Shaping a minibinder against superoxide dismutase from Reticulomyxa filosa

This site on Reticulomyxa filosa superoxide dismutase posed a mixed chemical problem: a largely helical surface carrying bulky aromatic and aliphatic side chains among charged ones. A binder had to cover the greasy parts without burying polar groups unpartnered. All structures and binding outcomes here were computational predictions, and none was measured.

Target sequence: MYHLTLPEVITHSSVSVEKKNAEYLKLKENKKGVLNLASQIYNYDFFWKCLTPEPKHRDRIPNDLVTSLTTYFGSVEQFKQAFATVATNHFGSGWLVYVRLVWLTWNKKEGKLQLFEGHDAENPLQHELVPLLTIDVWEHAYYLDYKNERAKFIDKFWNFVNWSFVASNLRSTTKGPQKEL

Starting minibinder, 64 residues: MDIFQIIYERFLKEVVDQYKETKNDPEKNEVVELMLRRHERVAYEFPDEEMMKIYKEYIEELKK

Backbone model:
């Protein structure tokens, strides 16, 4: 009889976001160190899925995704600007807030797209948000000495986004349960 | 500049460091080992021989 470990449940692609959220909350209560590592695995896997070298997945944003981004942000370009601004402008009161991952999420409860700022290994599962797209801009070492390099990295990132993956994530959350194929 | 190689090496360095730091905690070390296997898979799935070369260099350094 096979059992997935808690880190495997959180990271397994066949497990629904709702079940991942529930297991994340259980792990948060009981094993903070293991939770942190499992979250890093989840964030790593998700970020790589957001990237693609394939032109057919990166060169065009599917129309339904364009419509959704336009509805909630005003335009695709305004979305990109808001996303990049969050990723570059963590210039709070000194040392207190460093964003490592920025996420586009679907909030099922509110029925809207929203940005989520992750510190350390934090991700949307803790907050019952559905992840759609993320960027990892790494640690605060970029903050003072490498601000221009962070902005350059983000500018390049847009050319390699797997928009097909992002759109599929949104379809999965806004159309209800999908048939198994 | 190849953005995929930059991203790959940054993650790999972090995971290798965590592997060394968790060697005395079997539960955590097992989780970090899962991460190493996923790094290897990424280098294979992105048919990019430079990523696999980077992976092998870091893994060989671990064995010292």
């Amino acid at each position: 009889m096979y059992h997935l470990t808690l880190p495997e449940v959180i990271t397994h692609s066949s497990v629904s976001v709702e079940k991942k959220n529930a297991e994340y909350l259980k792990l948060k209560e009981n094993k903070k160190g293991v939770l942190n590592l499992a979250s890093q695995i989840y964030n790593y896997d998700f970020f790589w899925k957001c990237l693609t070298p394939e032109p057919k997945h990166r060169d065009r944003i599917p129309n339904d995704l364009v419509t959704s981004l336009t509805t909630y942000f005003g335009s695709v370009e305004q979305f990109k600007q808001a996303f990049a601004t969050v990723a570059t402008n963590h210039f709070g009161s000194g040392w207190l807030v460093y964003v490592r991952l920025v996420w586009l999420t679907w909030n099922k409860k509110e029925g809207k797209l929203q940005l989520f700022e992750g510190h350390d290994a934090e991700n949307p599962l803790q907050h019952e948000l559905v992840p759609l797209l993320t960027i990892d801009v790494w640690e605060h070492a970029y903050y003072l000495d490498y601000k221009n390099e962070r902005a350059k990295f983000i500018d390049k990132f847009w050319n390699f986004v797997n928009w097909s993956f992002v759109a599929s994530n949104l379809r999965s959350t806004t159309k209800g349960p999908q048939k198994e194929l | 500049m190849d953005i995929f190689q930059i991203i790959y090496e940054r993650f790999l360095k972090e995971v290798v460091d965590q592997y060394k730091e968790t060697k005395n905690d079997p539960e955590k070390n097992e989780v970090v080992e899962l991460m190493l296997r996923r790094h290897e898979r990424v280098a294979y799935e992105f048919p990019d021989e430079e990523m696999m070369k980077i992976y092998k260099e870091y893994i060989e350094e671990l064995k010292k």

The binder met the target through its first two helices. Each variant was made from, and compared with, the best design so far, called the baseline.

F11Y, in helix 1, decreased predicted affinity. Like phenylalanine, tyrosine lay against target Y44, F47, D136 and W138, and it added a hydrogen bond to D136. That bond may not have repaid the cost of stripping water from the hydroxyl.

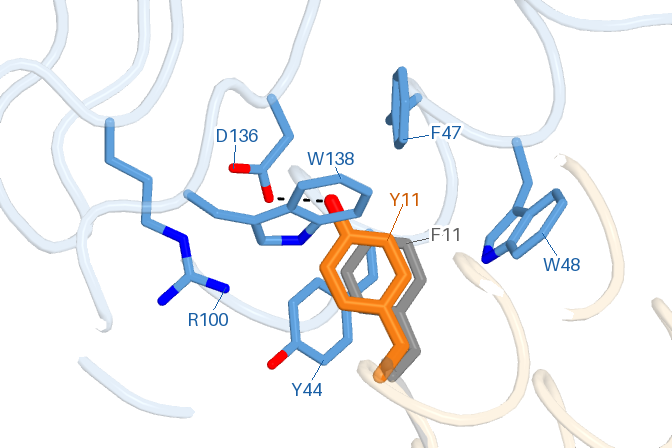
F11Y near target Y44, F47, D136 and W138, with the old side chain gray, the new one orange and target residues blue. These views use one predicted model apiece and draw its polar contacts as dashes; the text counts only contacts that most of the models share.

With V42W in helix 2, predicted affinity decreased sharply. Valine had rested against target Y44 and W48, whereas the tryptophan variant could not be placed reliably. There was probably too little room for an indole beside those rings.

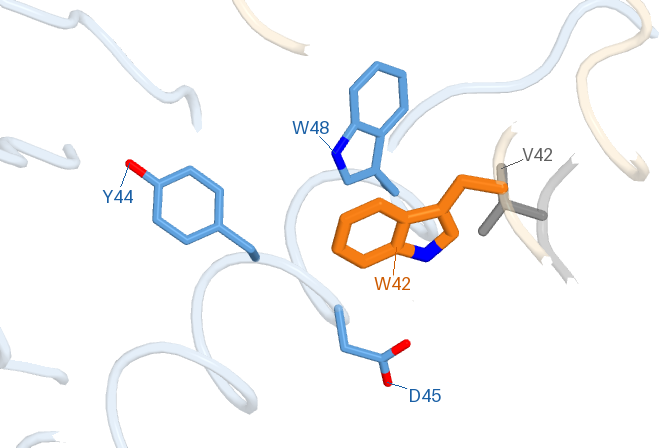
V42W beside target Y44, D45 and W48.

R38M, also in helix 2, caused a large decrease in predicted affinity. Arginine had formed a salt bridge with target D45 and a hydrogen bond with T11. Methionine still touched target Y44 and D45 but made neither polar link, suggesting that a long side chain alone was insufficient.

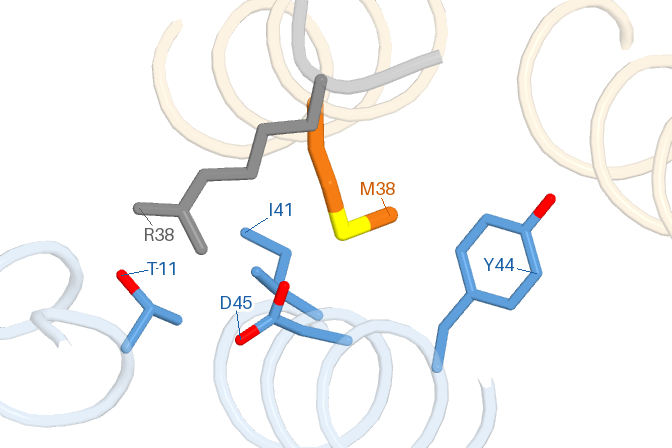
R38M among target T11, I41, Y44 and D45.

F11I increased predicted affinity and became the baseline. Isoleucine kept target Y44 and W138, gave up F47 and D136, and reached W48. A compact aliphatic group may have fitted these aromatics better while leaving the aspartate less covered.

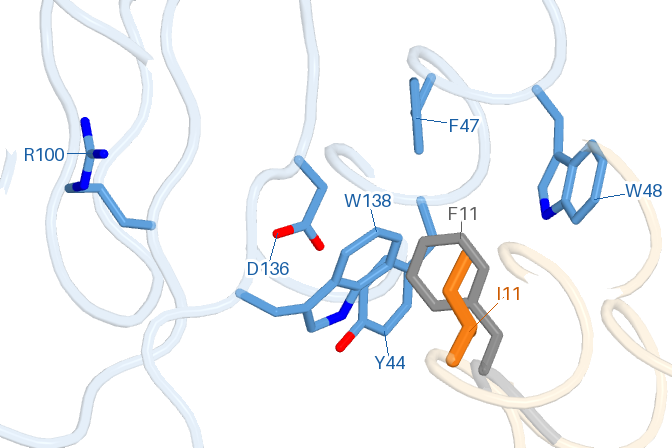
F11I with target Y44, F47, W48, D136 and W138.

Q18H, further along helix 1, increased predicted affinity and was carried forward. Glutamine's hydrogen bond to target Q40 gave way to contact between the imidazole and target L37, while binder M51 in helix 3 reached target W48. Better nonpolar coverage was a plausible cause.

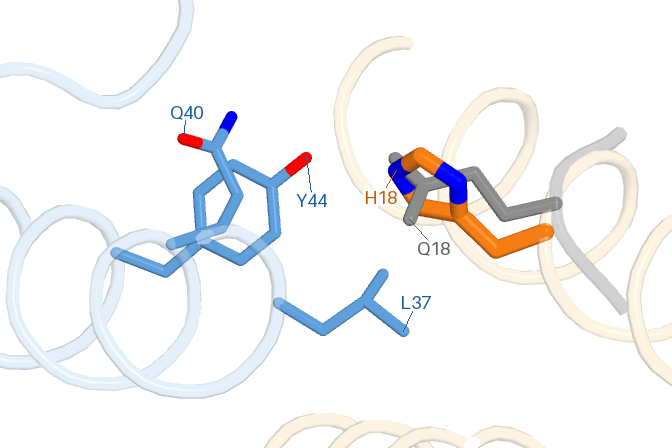
Q18H near target L37, Q40 and Y44.

Predicted affinity increased with E14R/R41Q, and both swaps joined the baseline. In helix 1, glutamate had paired with target R100 and hydrogen-bonded to Y44. Arginine instead paired with target D136 and lay along V99 and W138. Binder position 41, in helix 2, had no consistent target contact before or after. The contacts thus pointed toward E14R, but neither swap was tested alone.

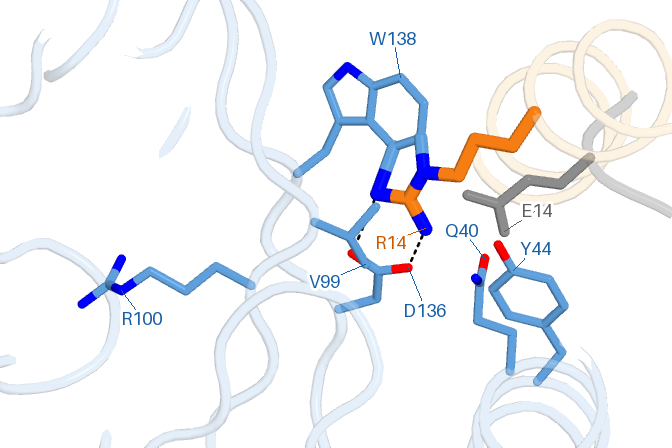
E14R among target Y44, V99, R100, D136 and W138.

F4M/R14Q decreased predicted affinity substantially. Near the start of helix 1, phenylalanine had covered target T52, P53 and F160, while methionine met L51 and F160. Glutamine traded the target D136 salt bridge and the V99 and W138 contacts for a hydrogen bond to Y44. Either swap could have been costly.

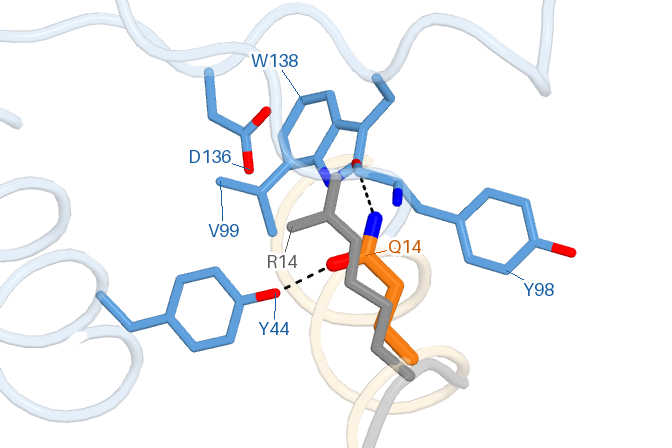
R14Q near target Y44, V99, D136 and W138.

For I11L, the outcome was a steep decrease in predicted affinity. Leucine retained target Y44 and W48 and added F47, but binder L34 lost target I41 and binder M35 lost target L37. Because the two residues are isomers, shape was the likely issue: moving the branch point may have altered how the neighboring helix sat.

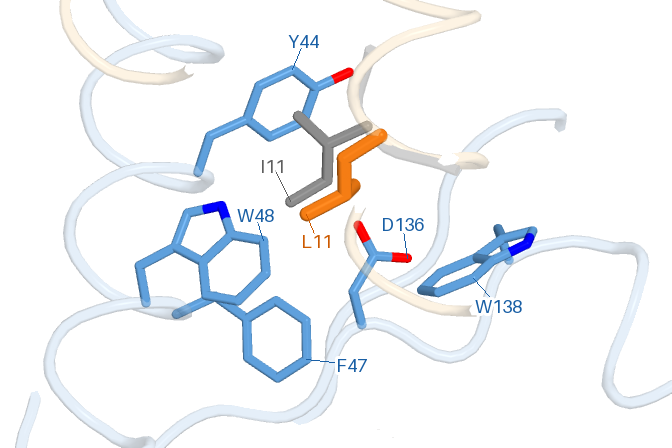
I11L beside target Y44, F47 and W48.

F4M alone greatly decreased predicted affinity. Methionine touched target L51, T52 and F160 but missed P53, so a flexible chain seemed a poor substitute for a flat ring against proline. This swap was enough for a large loss, leaving the separate effect of R14Q unknown.

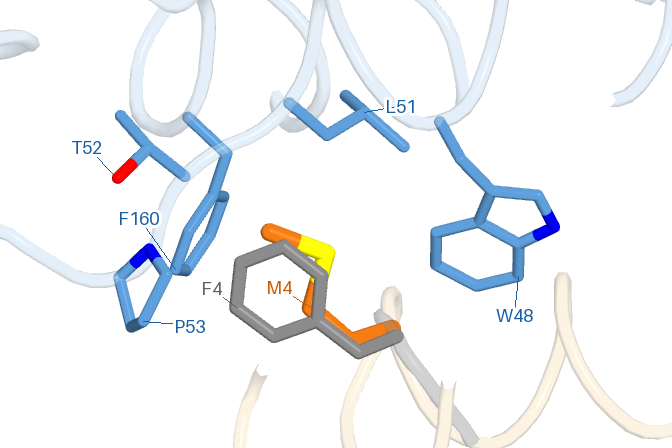
F4M with target L51, T52, P53 and F160.

Predicted affinity decreased markedly with R38V. The links to target D45 and T11 disappeared, valine only grazed I10 and I41, and the binder shifted. This supported the idea that arginine's polar tip helped hold helix 2 in position.

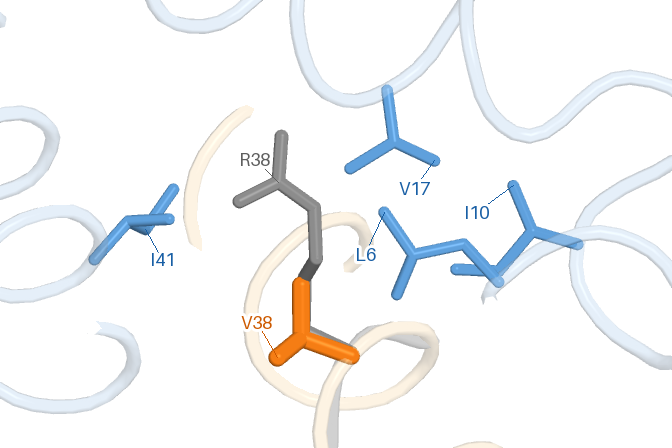
R38V near target I10 and I41, with the old binder superimposed on the new pose.

I7T/V31L decreased predicted affinity. In helix 1, threonine kept target F47 and W48 but lost F153, bringing a hydroxyl into aromatic surroundings. In helix 2, leucine added target V34 and I41 to valine's P7 and L37. Lost hydrophobic contact or crowding by leucine could have been responsible, and the pair did not separate them.

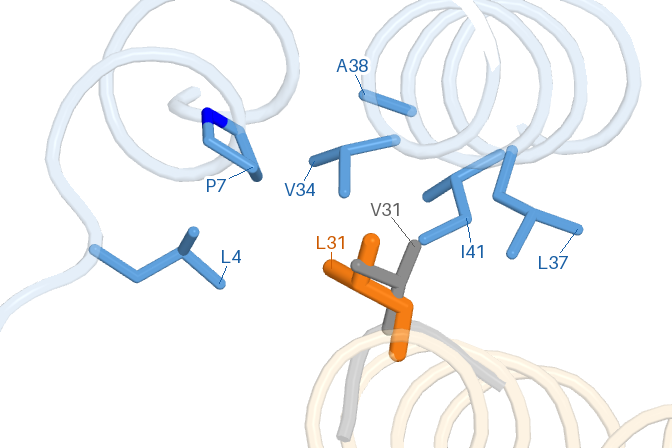
V31L among target P7, V34, L37 and I41.

F4D brought a large decrease in predicted affinity. No dependable binding arrangement emerged, so there were no new contacts to inspect. A short carboxylate was presumably ill suited to the surface of target T52, P53 and F160 that phenylalanine had covered.

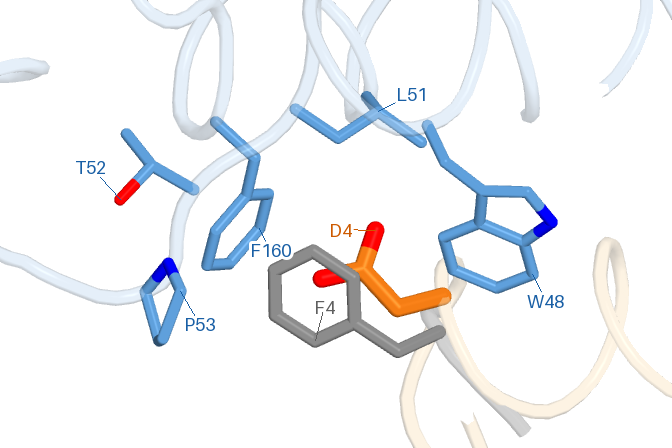
F4D overlaid on the earlier design's pose, near target T52, P53 and F160.

Together, I7F/R38Q strongly decreased predicted affinity. Phenylalanine kept isoleucine's partners and added target L51. Glutamine hydrogen-bonded to the backbone of target I41 but lacked the links to D45 and T11. That loss echoed the other replacements of binder R38, although the larger ring might also have contributed.

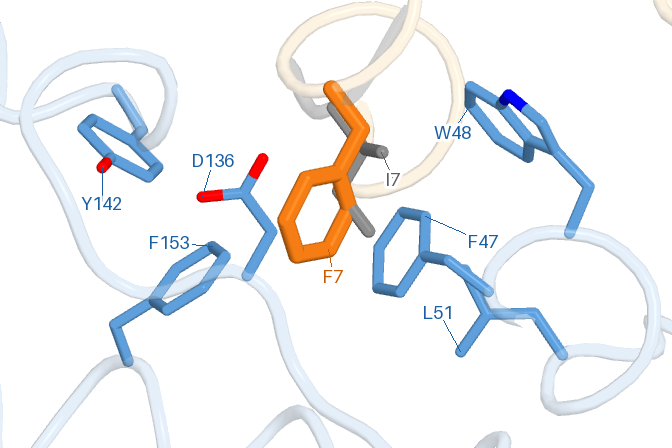
I7F beside target F47, W48, L51 and F153.

A sharp decrease in predicted affinity followed F4Q/L34M. The original phenylalanine had met target T52, P53 and F160, and the helix 2 leucine had met I41, but the variant's placement was uncertain. Losing the ring was a reasonable suspect, though the role of L34M remained unresolved.

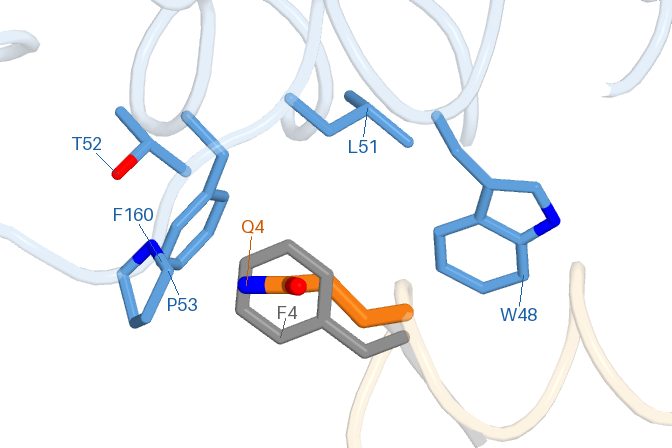
F4Q overlaid on the earlier design's pose, beside target T52, P53 and F160.

F4D/H18F decreased predicted affinity heavily. In the baseline, histidine by now both touched target L37 and hydrogen-bonded to Q40, a bond phenylalanine's side chain could not make. The variant gave no trustworthy complex, but neither had F4D alone, so it revealed little about H18F.

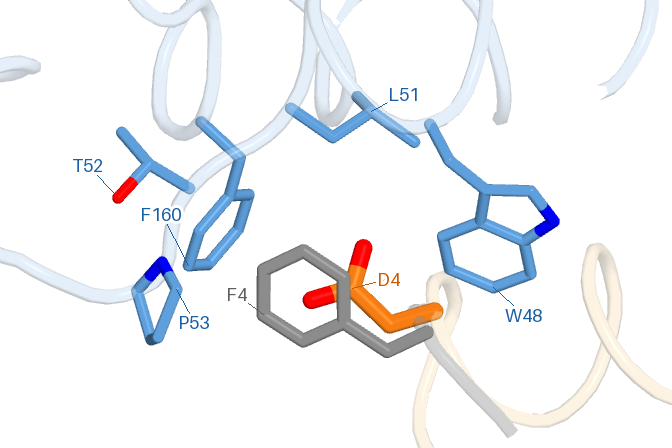
F4D placed on the earlier design's pose, with target W48, P53 and F160.

With H18L, predicted affinity decreased considerably. Leucine preserved contact with target L37 but lost the Q40 hydrogen bond, and binder R14 lost target W138. Histidine may have beaten both glutamine and leucine by offering a ring surface and polar atoms together.

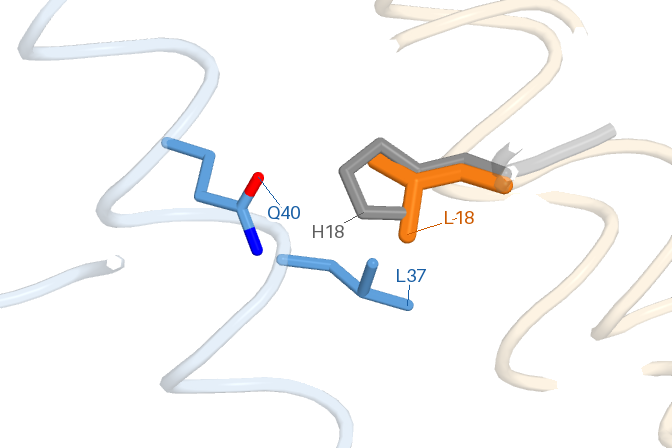
H18L next to target L37 and Q40.

I11H produced a major decrease in predicted affinity. Histidine kept target Y44, added F47 and hydrogen-bonded to W48 and D136. Meanwhile, binder I3 lost target K156 and F160, and binder F4 lost target P53. Burying a polar ring and loosening the start of helix 1 probably outweighed the new bonds.

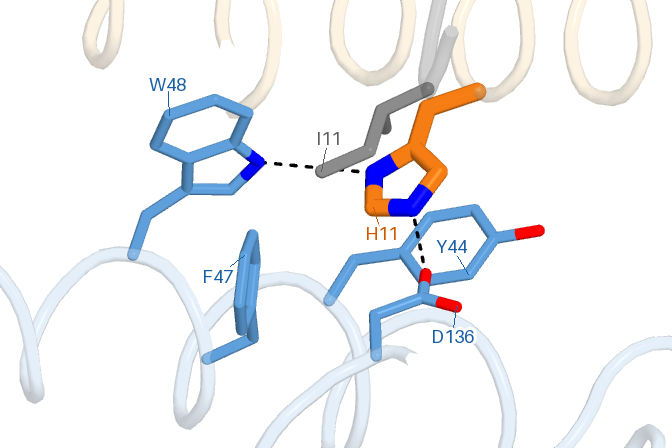
I11H among target Y44, F47, W48 and D136.

V15M/R38L decreased predicted affinity by a wide margin. In helix 1, methionine settled against target Y44, which valine had only brushed. Leucine met target W48 in place of arginine's T11, I41 and D45. The binder shifted, and its E27 lost a salt bridge to target K31. Removing arginine was the likelier cause, though neither swap was isolated.

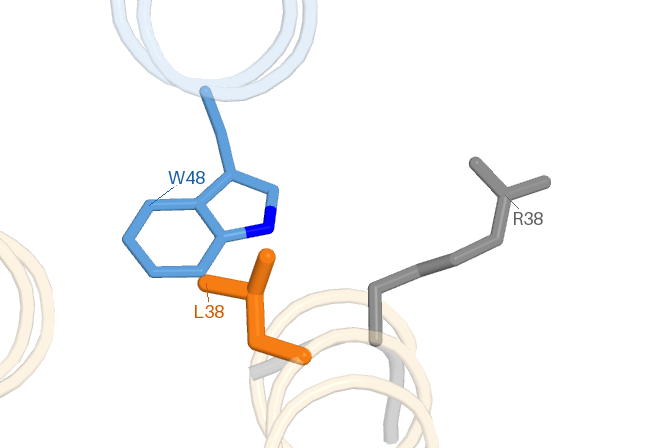
R38L near target W48, with the old binder superimposed on the new pose.

The best design overall carried F11I/E14R/Q18H/R41Q, with a large increase in predicted affinity over the start.

Final sequence: MDIFQIIYERILKRVVDHYKETKNDPEKNEVVELMLRRHEQVAYEFPDEEMMKIYKEYIEELKK

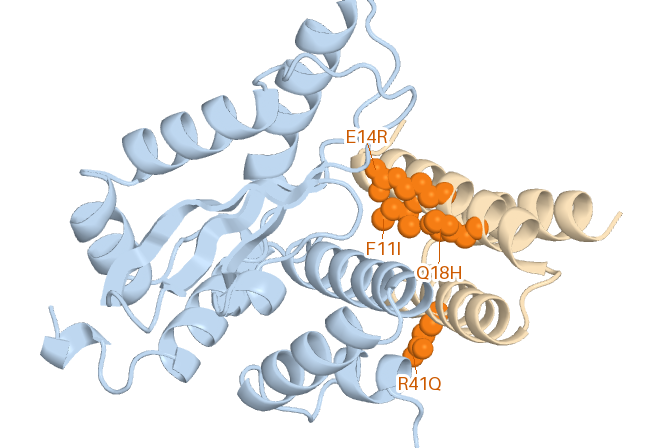
The final complex, with the target pale blue, the binder pale orange and the F11I/E14R/Q18H/R41Q side chains as orange spheres.

For this target, the predictions favored a closely fitted hydrophobic face with well-placed polar partners. On binder helix 1, that meant an aromatic F4 against target P53 and F160, and a beta-branched I11 against target Y44 and W48. Aliphatic binder residues I3 and I7 covered target F153. Binder H18 combined contact with target L37 and a hydrogen bond to Q40, while binder R14 paired with target D136, although its individual benefit was not established.

On helix 2, the predictions favored arginine at position 38, linking target D45 and T11, and a small side chain at position 42 beside target W48. They argued against replacing binder F4 or R38, putting tryptophan at 42, making 18 purely aliphatic, or using leucine or a ring at 11. Extra hydrogen bonds did not by themselves increase predicted affinity, and even a swap between isomers could be costly.